User: The target is acylphosphatase from Hyphomicrobiales.

Target sequence: MTQNGNKQTELFRFSGDVNKPDFLHWICHRANRLGLNGWVREDVSAKSIEVLASGPEELLDAMELGCSLGPITVWVEDVERYPHKSDSPVPNGFNILNPVD

Starting binder: NKRLEKYIKAQKKFFELEDEFFDFLEEINKNGSSKLSEEEEKQKIKSFKEEMEKILPEYKSAYKEDGEPFSEEEILKALKKQ

The two are predicted to dock like this:
Amino acid sequence: MTQNGNKQTELFRFSGDVNKPDFLHWICHRANRLGLNGWVREDVSAKSIEVLASGPEELLDAMELGCSLGPITVWVEDVERYPHKSDSPVPNGFNILNPVD
Amino acid sequence: NKRLEKYIKAQKKFFELEDEFFDFLEEINKNGSSKLSEEEEKQKIKSFKEEMEKILPEYKSAYKEDGEPFSEEEILKALKKQ
């Protein structure tokens, strides 16, 4: 893991039948298992889940693939992934944030 | 029901590959490094990613004929038969 000292930060948006509390917790658990820093939150008006994740690219790819499947309570129809400008520091750890509208 | 079986098979395979991948990550973290070189570790990670990418399209193609996803009840019932 030391070879991945240069972390990348990316924003993910998962759309579909995804606005479920257990999906937020599922994502948070997975991100912590991968050792990613960042957060997950519900975007109510966009009917989507946003994830900001920082870590090695290969683990960000694993995050995207796992979340595209998700738990059985959700149905992910679309995934968008963007490089994230580092306007503010990514928090240490991975947490669930309050929803936005 | 053939579509549901395909969905369950793809989901099971995906999570089995993920479990192997997480076990590999945990081994690296506990030992500070694996027995593999840095290049071999990158290749192993890439290989798991590629295998997972093969399975995901099968999962997404397993919608019901009307375009609706399978319900949680349908999936849980099918999993109990496994």

All structures and binding effects here are computed, not measured.

Is arginine in place of the binder's Gln11 expected to increase affinity for the target?

Model: Yes, a large increase is expected. Gln11, in the first helix, rests against the target's Leu69. Arginine instead hydrogen-bonds to the backbone of target Gly70 and lies against Ile72. Its long chain and hydrogen-bonding tip probably suit this loop, although binder Tyr63 loses a hydrogen bond to target Trp75. This variant becomes the running best.

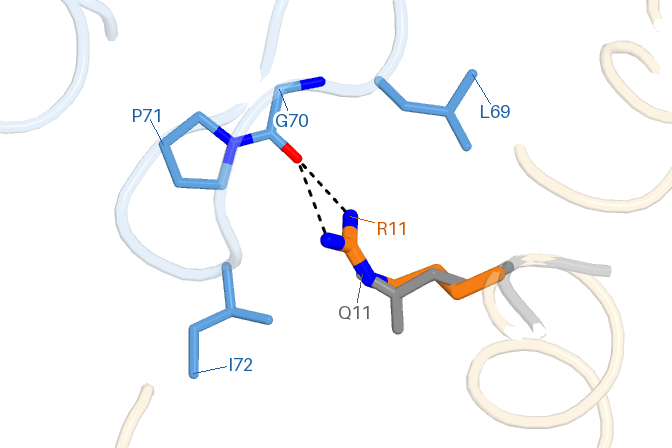
Arginine (orange) in place of Gln11 (gray), with target Leu69, Gly70, Pro71 and Ile72 in blue. The close-ups each come from a single predicted structure, whose polar contacts are dashed; only those that persist from model to model count as bonds in the text.

User: How would phenylalanine in place of Arg11, with leucine in place of Lys49, change engagement with the target?

Model: Predicted engagement is about unchanged, so the pair is not kept. Phenylalanine still touches target Ile72 but cannot hydrogen-bond to Gly70. In the second helix, leucine trades a salt bridge with target Asp61 for wider packing. The effects may cancel, or both may be small.

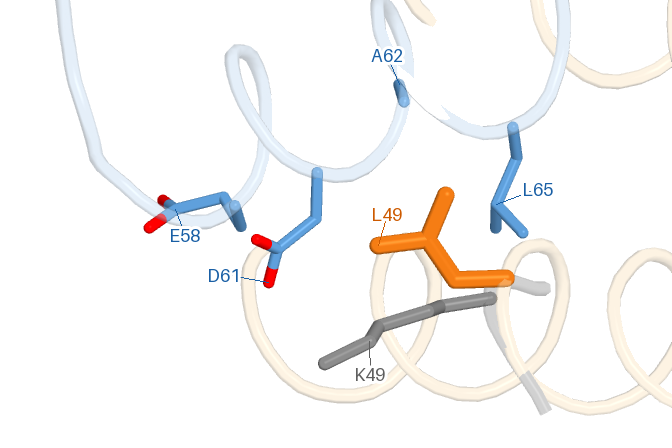
Leucine in place of Lys49, with target Glu58, Asp61, Ala62 and Leu65.

User: Is the variant with only leucine in place of Lys49 predicted to be the better binder?

Model: Yes, predicted better, and it is carried forward. Leucine sits against target Asp61, Ala62 and Leu65, and binder Phe21 gains contact with target Leu34. Covering this largely nonpolar patch seems worth more than the salt bridge. It also suggests that Phe11 erased the benefit in the previous variant.

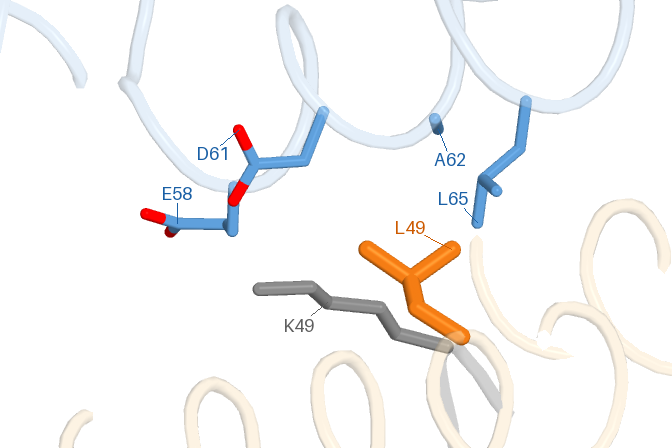
Leucine in place of Lys49 on its own, with target Glu58, Asp61, Ala62 and Leu65.

User: How does arginine in place of the binder's Pro69 fare against the running best?

Model: About equally in the prediction, and it is not kept. This loop proline has no persistent target contact in the running best. Arginine reaches target Trp75 and forms a salt bridge with Asp17, but also approaches the positive Lys20, which may offset the gain.

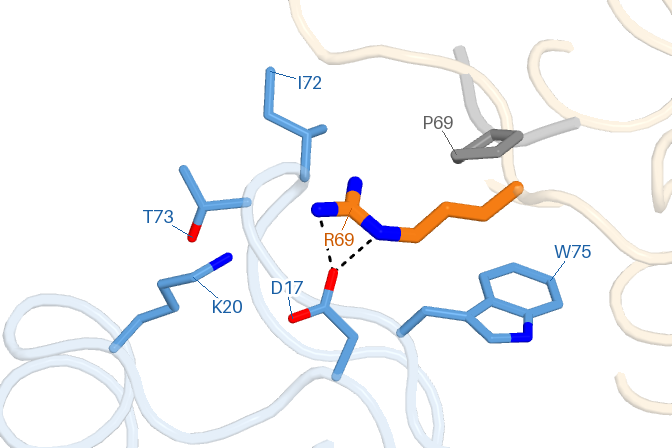
Arginine in place of Pro69, with target Asp17, Lys20, Ile72, Thr73 and Trp75.

User: Is arginine in place of Lys46 expected to increase affinity?

Model: No change is expected, so lysine stays. From the second helix, lysine makes no lasting contact, whereas arginine touches target Glu58 and pairs with Asp61. An exposed salt bridge competes with water, which may be why it adds so little.

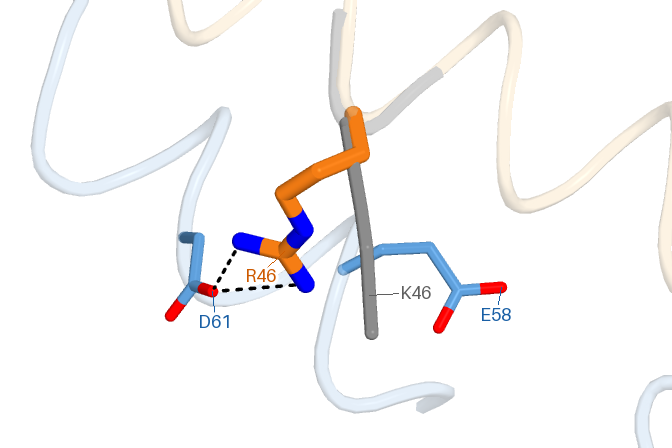
Arginine in place of Lys46, with target Glu58 and Asp61.

User: How would tryptophan in place of Phe22 change engagement?

Model: It leaves modelled engagement about the same and is set aside. Both rings lie against target Arg33 and Leu34 from the first helix, so the larger one finds no new partner.

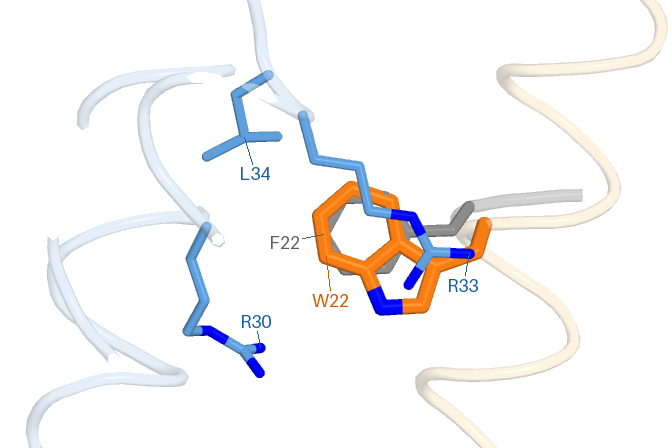
Tryptophan in place of Phe22, with target Arg30, Arg33 and Leu34.

User: Is the variant with leucine in place of the binder's Phe70 predicted to bind better?

Model: No, predicted comparable, so phenylalanine remains. Neither side chain at this loop position holds a contact with the target. Elsewhere, binder Phe22 picks up target Arg30, and binder Glu72 shifts from target Ile72 to Thr73, with no apparent net effect.

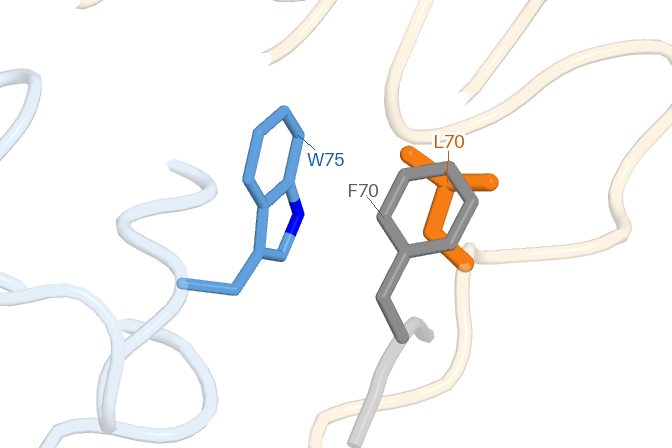
Leucine in place of Phe70, with target Trp75.

User: How does lysine in place of Tyr63 fare?

Model: It is predicted to fare better and joins the running best. Tyrosine, in the binder's loop, leans on target Trp75. Lysine preserves that contact and adds a salt bridge to Glu77 on a target strand, probably helping because it supplies both a nonpolar stem and a complementary charge. Binder Glu72 also gains contact with target Thr73.

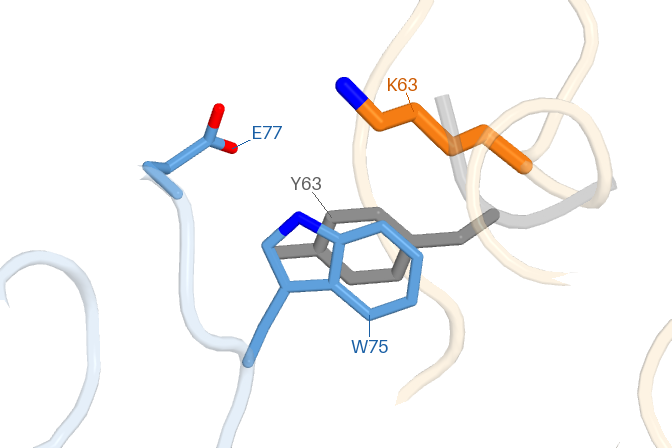
Lysine in place of Tyr63, with target Trp75 and Glu77.

User: Is aspartate in place of Glu18, with arginine in place of Pro69, expected to increase affinity?

Model: Yes, an increase is expected, and both are carried forward. Aspartate, in the first helix, maintains the salt bridge to target Arg30. Where proline now touches only target Trp75, arginine lies against Asp17, Val74 and Trp75, pairs with Asp17, and hydrogen-bonds to the backbone of Ile72, Thr73 and Val74, though Lys20 is still close.

Those backbone bonds are absent from the earlier, neutral Arg69 variant and could explain the difference. But Asp18 and Lys63 are both new since then, so arginine cannot take sole credit.

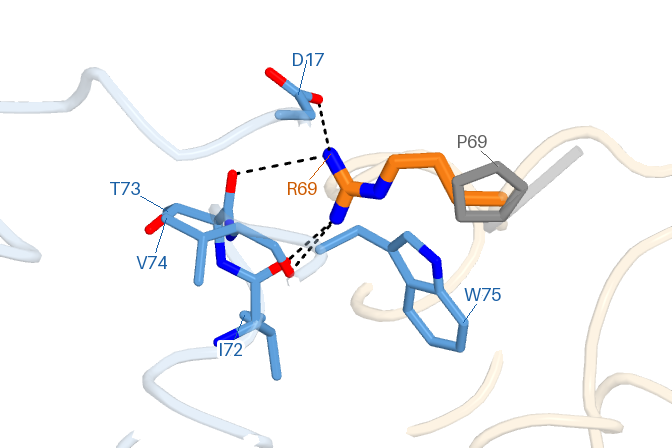
Arginine in place of Pro69, with target Asp17, Ile72, Thr73, Val74 and Trp75.

User: How would glutamine in place of Phe14 change engagement?

Model: It weakens predicted engagement and is dropped. From the first helix, the ring covers target Leu65, Gly66 and Leu69. Glutamine retains only Leu69, while adding a hydrogen bond to the Gly70 backbone, and binder Phe15 loses target Trp26 and Leu69. Binder Arg11 gains backbone bonds too, but polar contacts apparently cannot replace the nonpolar cover.

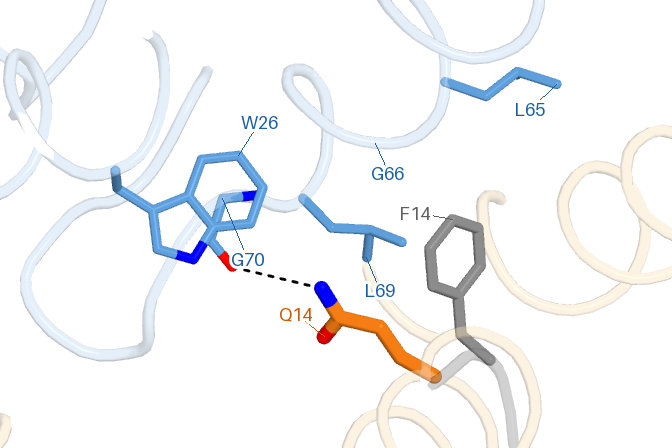
Glutamine in place of Phe14, with target Trp26, Leu65, Gly66, Leu69 and Gly70.

User: Is the variant with threonine in place of Phe21 predicted to be the better binder?

Model: No, predicted comparable, and it is not adopted. Phe21, further along the first helix, touches target Leu34 and Ala62, while threonine reaches neither. Binder Leu56 also loses target Leu69. The contacts do not explain why these losses cost so little.

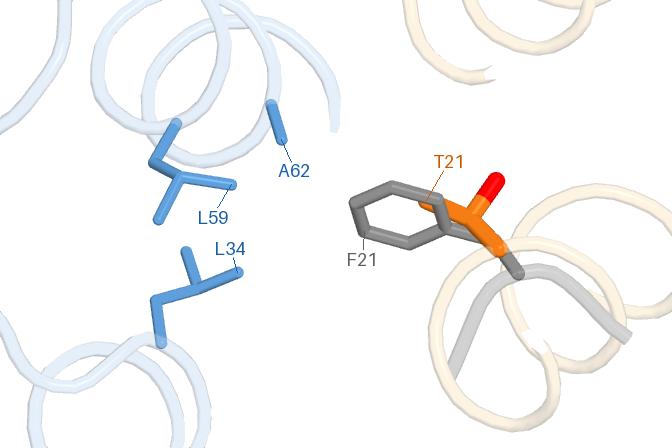
Threonine in place of Phe21, with target Leu34, Leu59 and Ala62.

User: How does tyrosine in place of Phe21, with lysine in place of Arg69, fare?

Model: It is predicted to fare far worse, so both are discarded. Tyrosine holds target Ala62 but loses Leu34. Lysine still lies against target Val74 and Trp75, but lacks the Asp17 salt bridge and the backbone bonds that arginine's broad tip provides. Since position 21 tolerates threonine, lysine is a plausible cause, though a poorly accommodated tyrosine hydroxyl could also contribute.

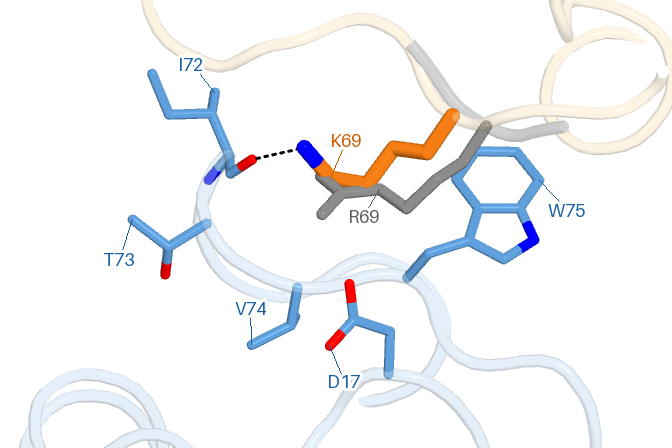
Lysine in place of Arg69, with target Asp17, Ile72, Thr73, Val74 and Trp75.

User: Is serine in place of Arg11, with leucine in place of Phe22, expected to increase affinity?

Model: No, a decrease is expected, and the running best stands. Serine touches target Ile72 but loses the Gly70 hydrogen bond, and leucine keeps Arg33 and Leu34 but loses Arg30. The salt bridge from binder Lys63 to target Glu77 also disappears. Losing Arg11 may matter most, given the earlier variants, but neither substitution is isolated.

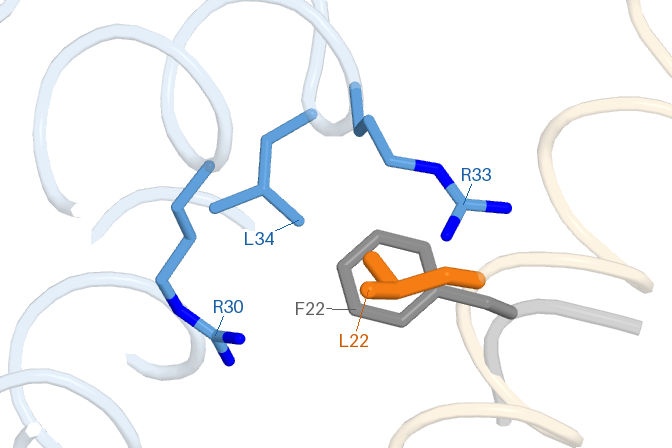
Leucine in place of Phe22, with target Arg30, Arg33 and Leu34.

User: How would lysine in place of Phe22 change engagement?

Model: Predicted engagement stays about level, and lysine is not kept. The ring contacts target Arg30, Arg33 and Leu34, whereas lysine touches only Arg33 and brings positive charge near both arginines. Those contacts look less favorable, so the result suggests that this position contributes little.

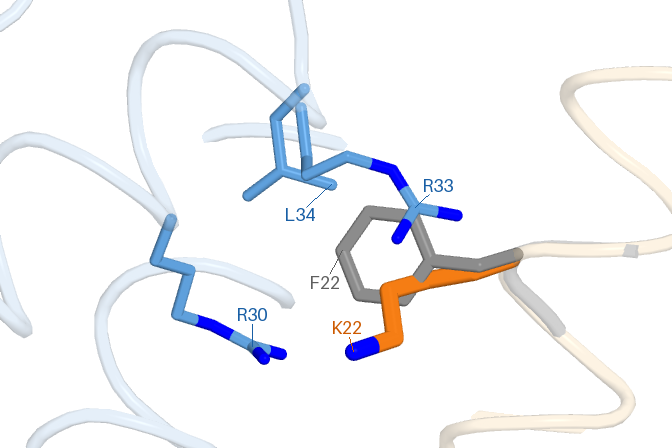
Lysine in place of Phe22, with target Arg30, Arg33 and Leu34.

User: Is the variant with phenylalanine in place of Arg11 and aspartate in place of Glu72 predicted to bind better?

Model: No, predicted worse, so neither is retained. Phenylalanine rests on target Pro71 and Ile72 without the Gly70 bond. In the third helix, aspartate exchanges contact with target Ile72 and Thr73 for a salt bridge to Lys20. Binder Lys63 loses its salt bridge, and Arg69 its backbone bond to target Ile72. Either substitution could be disturbing this polar network.

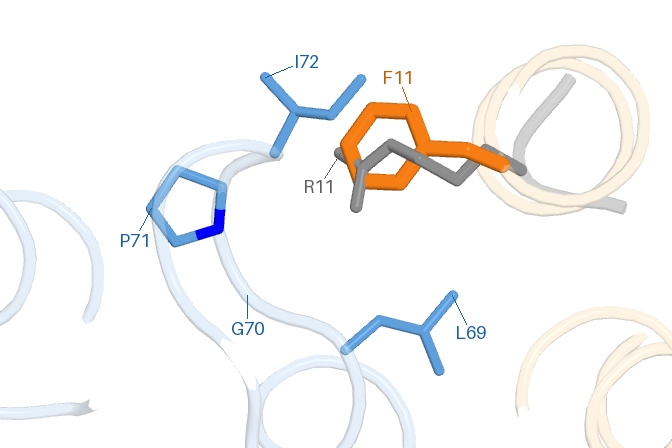
Phenylalanine in place of Arg11, with target Leu69, Gly70, Pro71 and Ile72.

User: How does lysine in place of Glu41, with threonine in place of Arg69, fare?

Model: Worse in the prediction, and the pair is dropped. Position 41, in the second helix, has no stable target contact with either residue. Threonine touches only target Trp75, giving up the Asp17 salt bridge and the backbone bonds. That is the likelier cause, although the charge reversal at 41 may play a part.

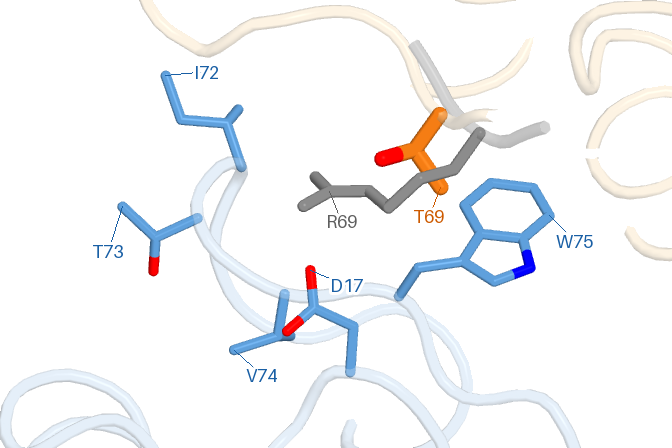
Threonine in place of Arg69, with target Asp17, Ile72, Thr73, Val74 and Trp75.

User: Which design is best overall?

Model: The one carrying Arg11, Asp18, Leu49, Lys63 and Arg69. It is predicted to bind far better than the starting binder, with a confidently modelled interface.

Final sequence: NKRLEKYIKARKKFFELDDEFFDFLEEINKNGSSKLSEEEEKQKIKSFLEEMEKILPEYKSAKKEDGERFSEEEILKALKKQ

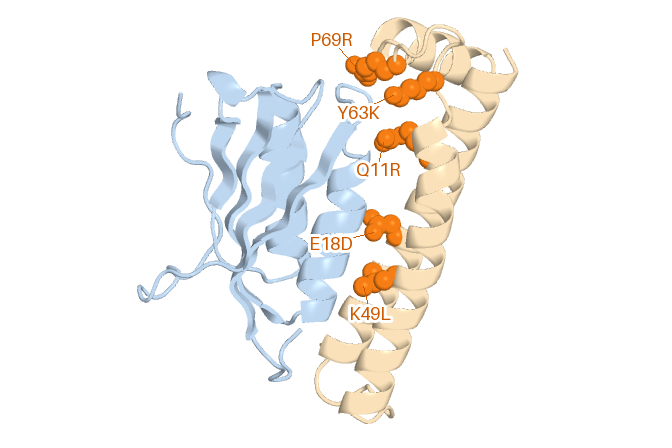
The final complex, with the target in pale blue, the binder in pale orange and the side chains that differ from the start as orange spheres.

User: What does this target want from a binder?

Model: The predictions favor nonpolar cover on the target helix bearing Ala62, Leu65 and Leu69, from phenylalanine at binder position 14 and leucine at 49. Around the adjoining loop, they favor long, positive side chains: arginine at 11 for the target's Gly70 backbone, and lysine at 63 for its Trp75 and Glu77. Arginine at 69 reaches target Asp17 and the backbone from Ile72 to Val74, though its benefit appears only in combination, in designs where aspartate at 18 pairs with target Arg30.

Binder positions 21, 22, 46 and 70 tolerate the single substitutions tried but gain nothing. The predictions argue against making position 14 polar, against counting on any added salt bridge to help, and, with less certainty because those substitutions come in pairs, against replacing either Arg11 or Arg69.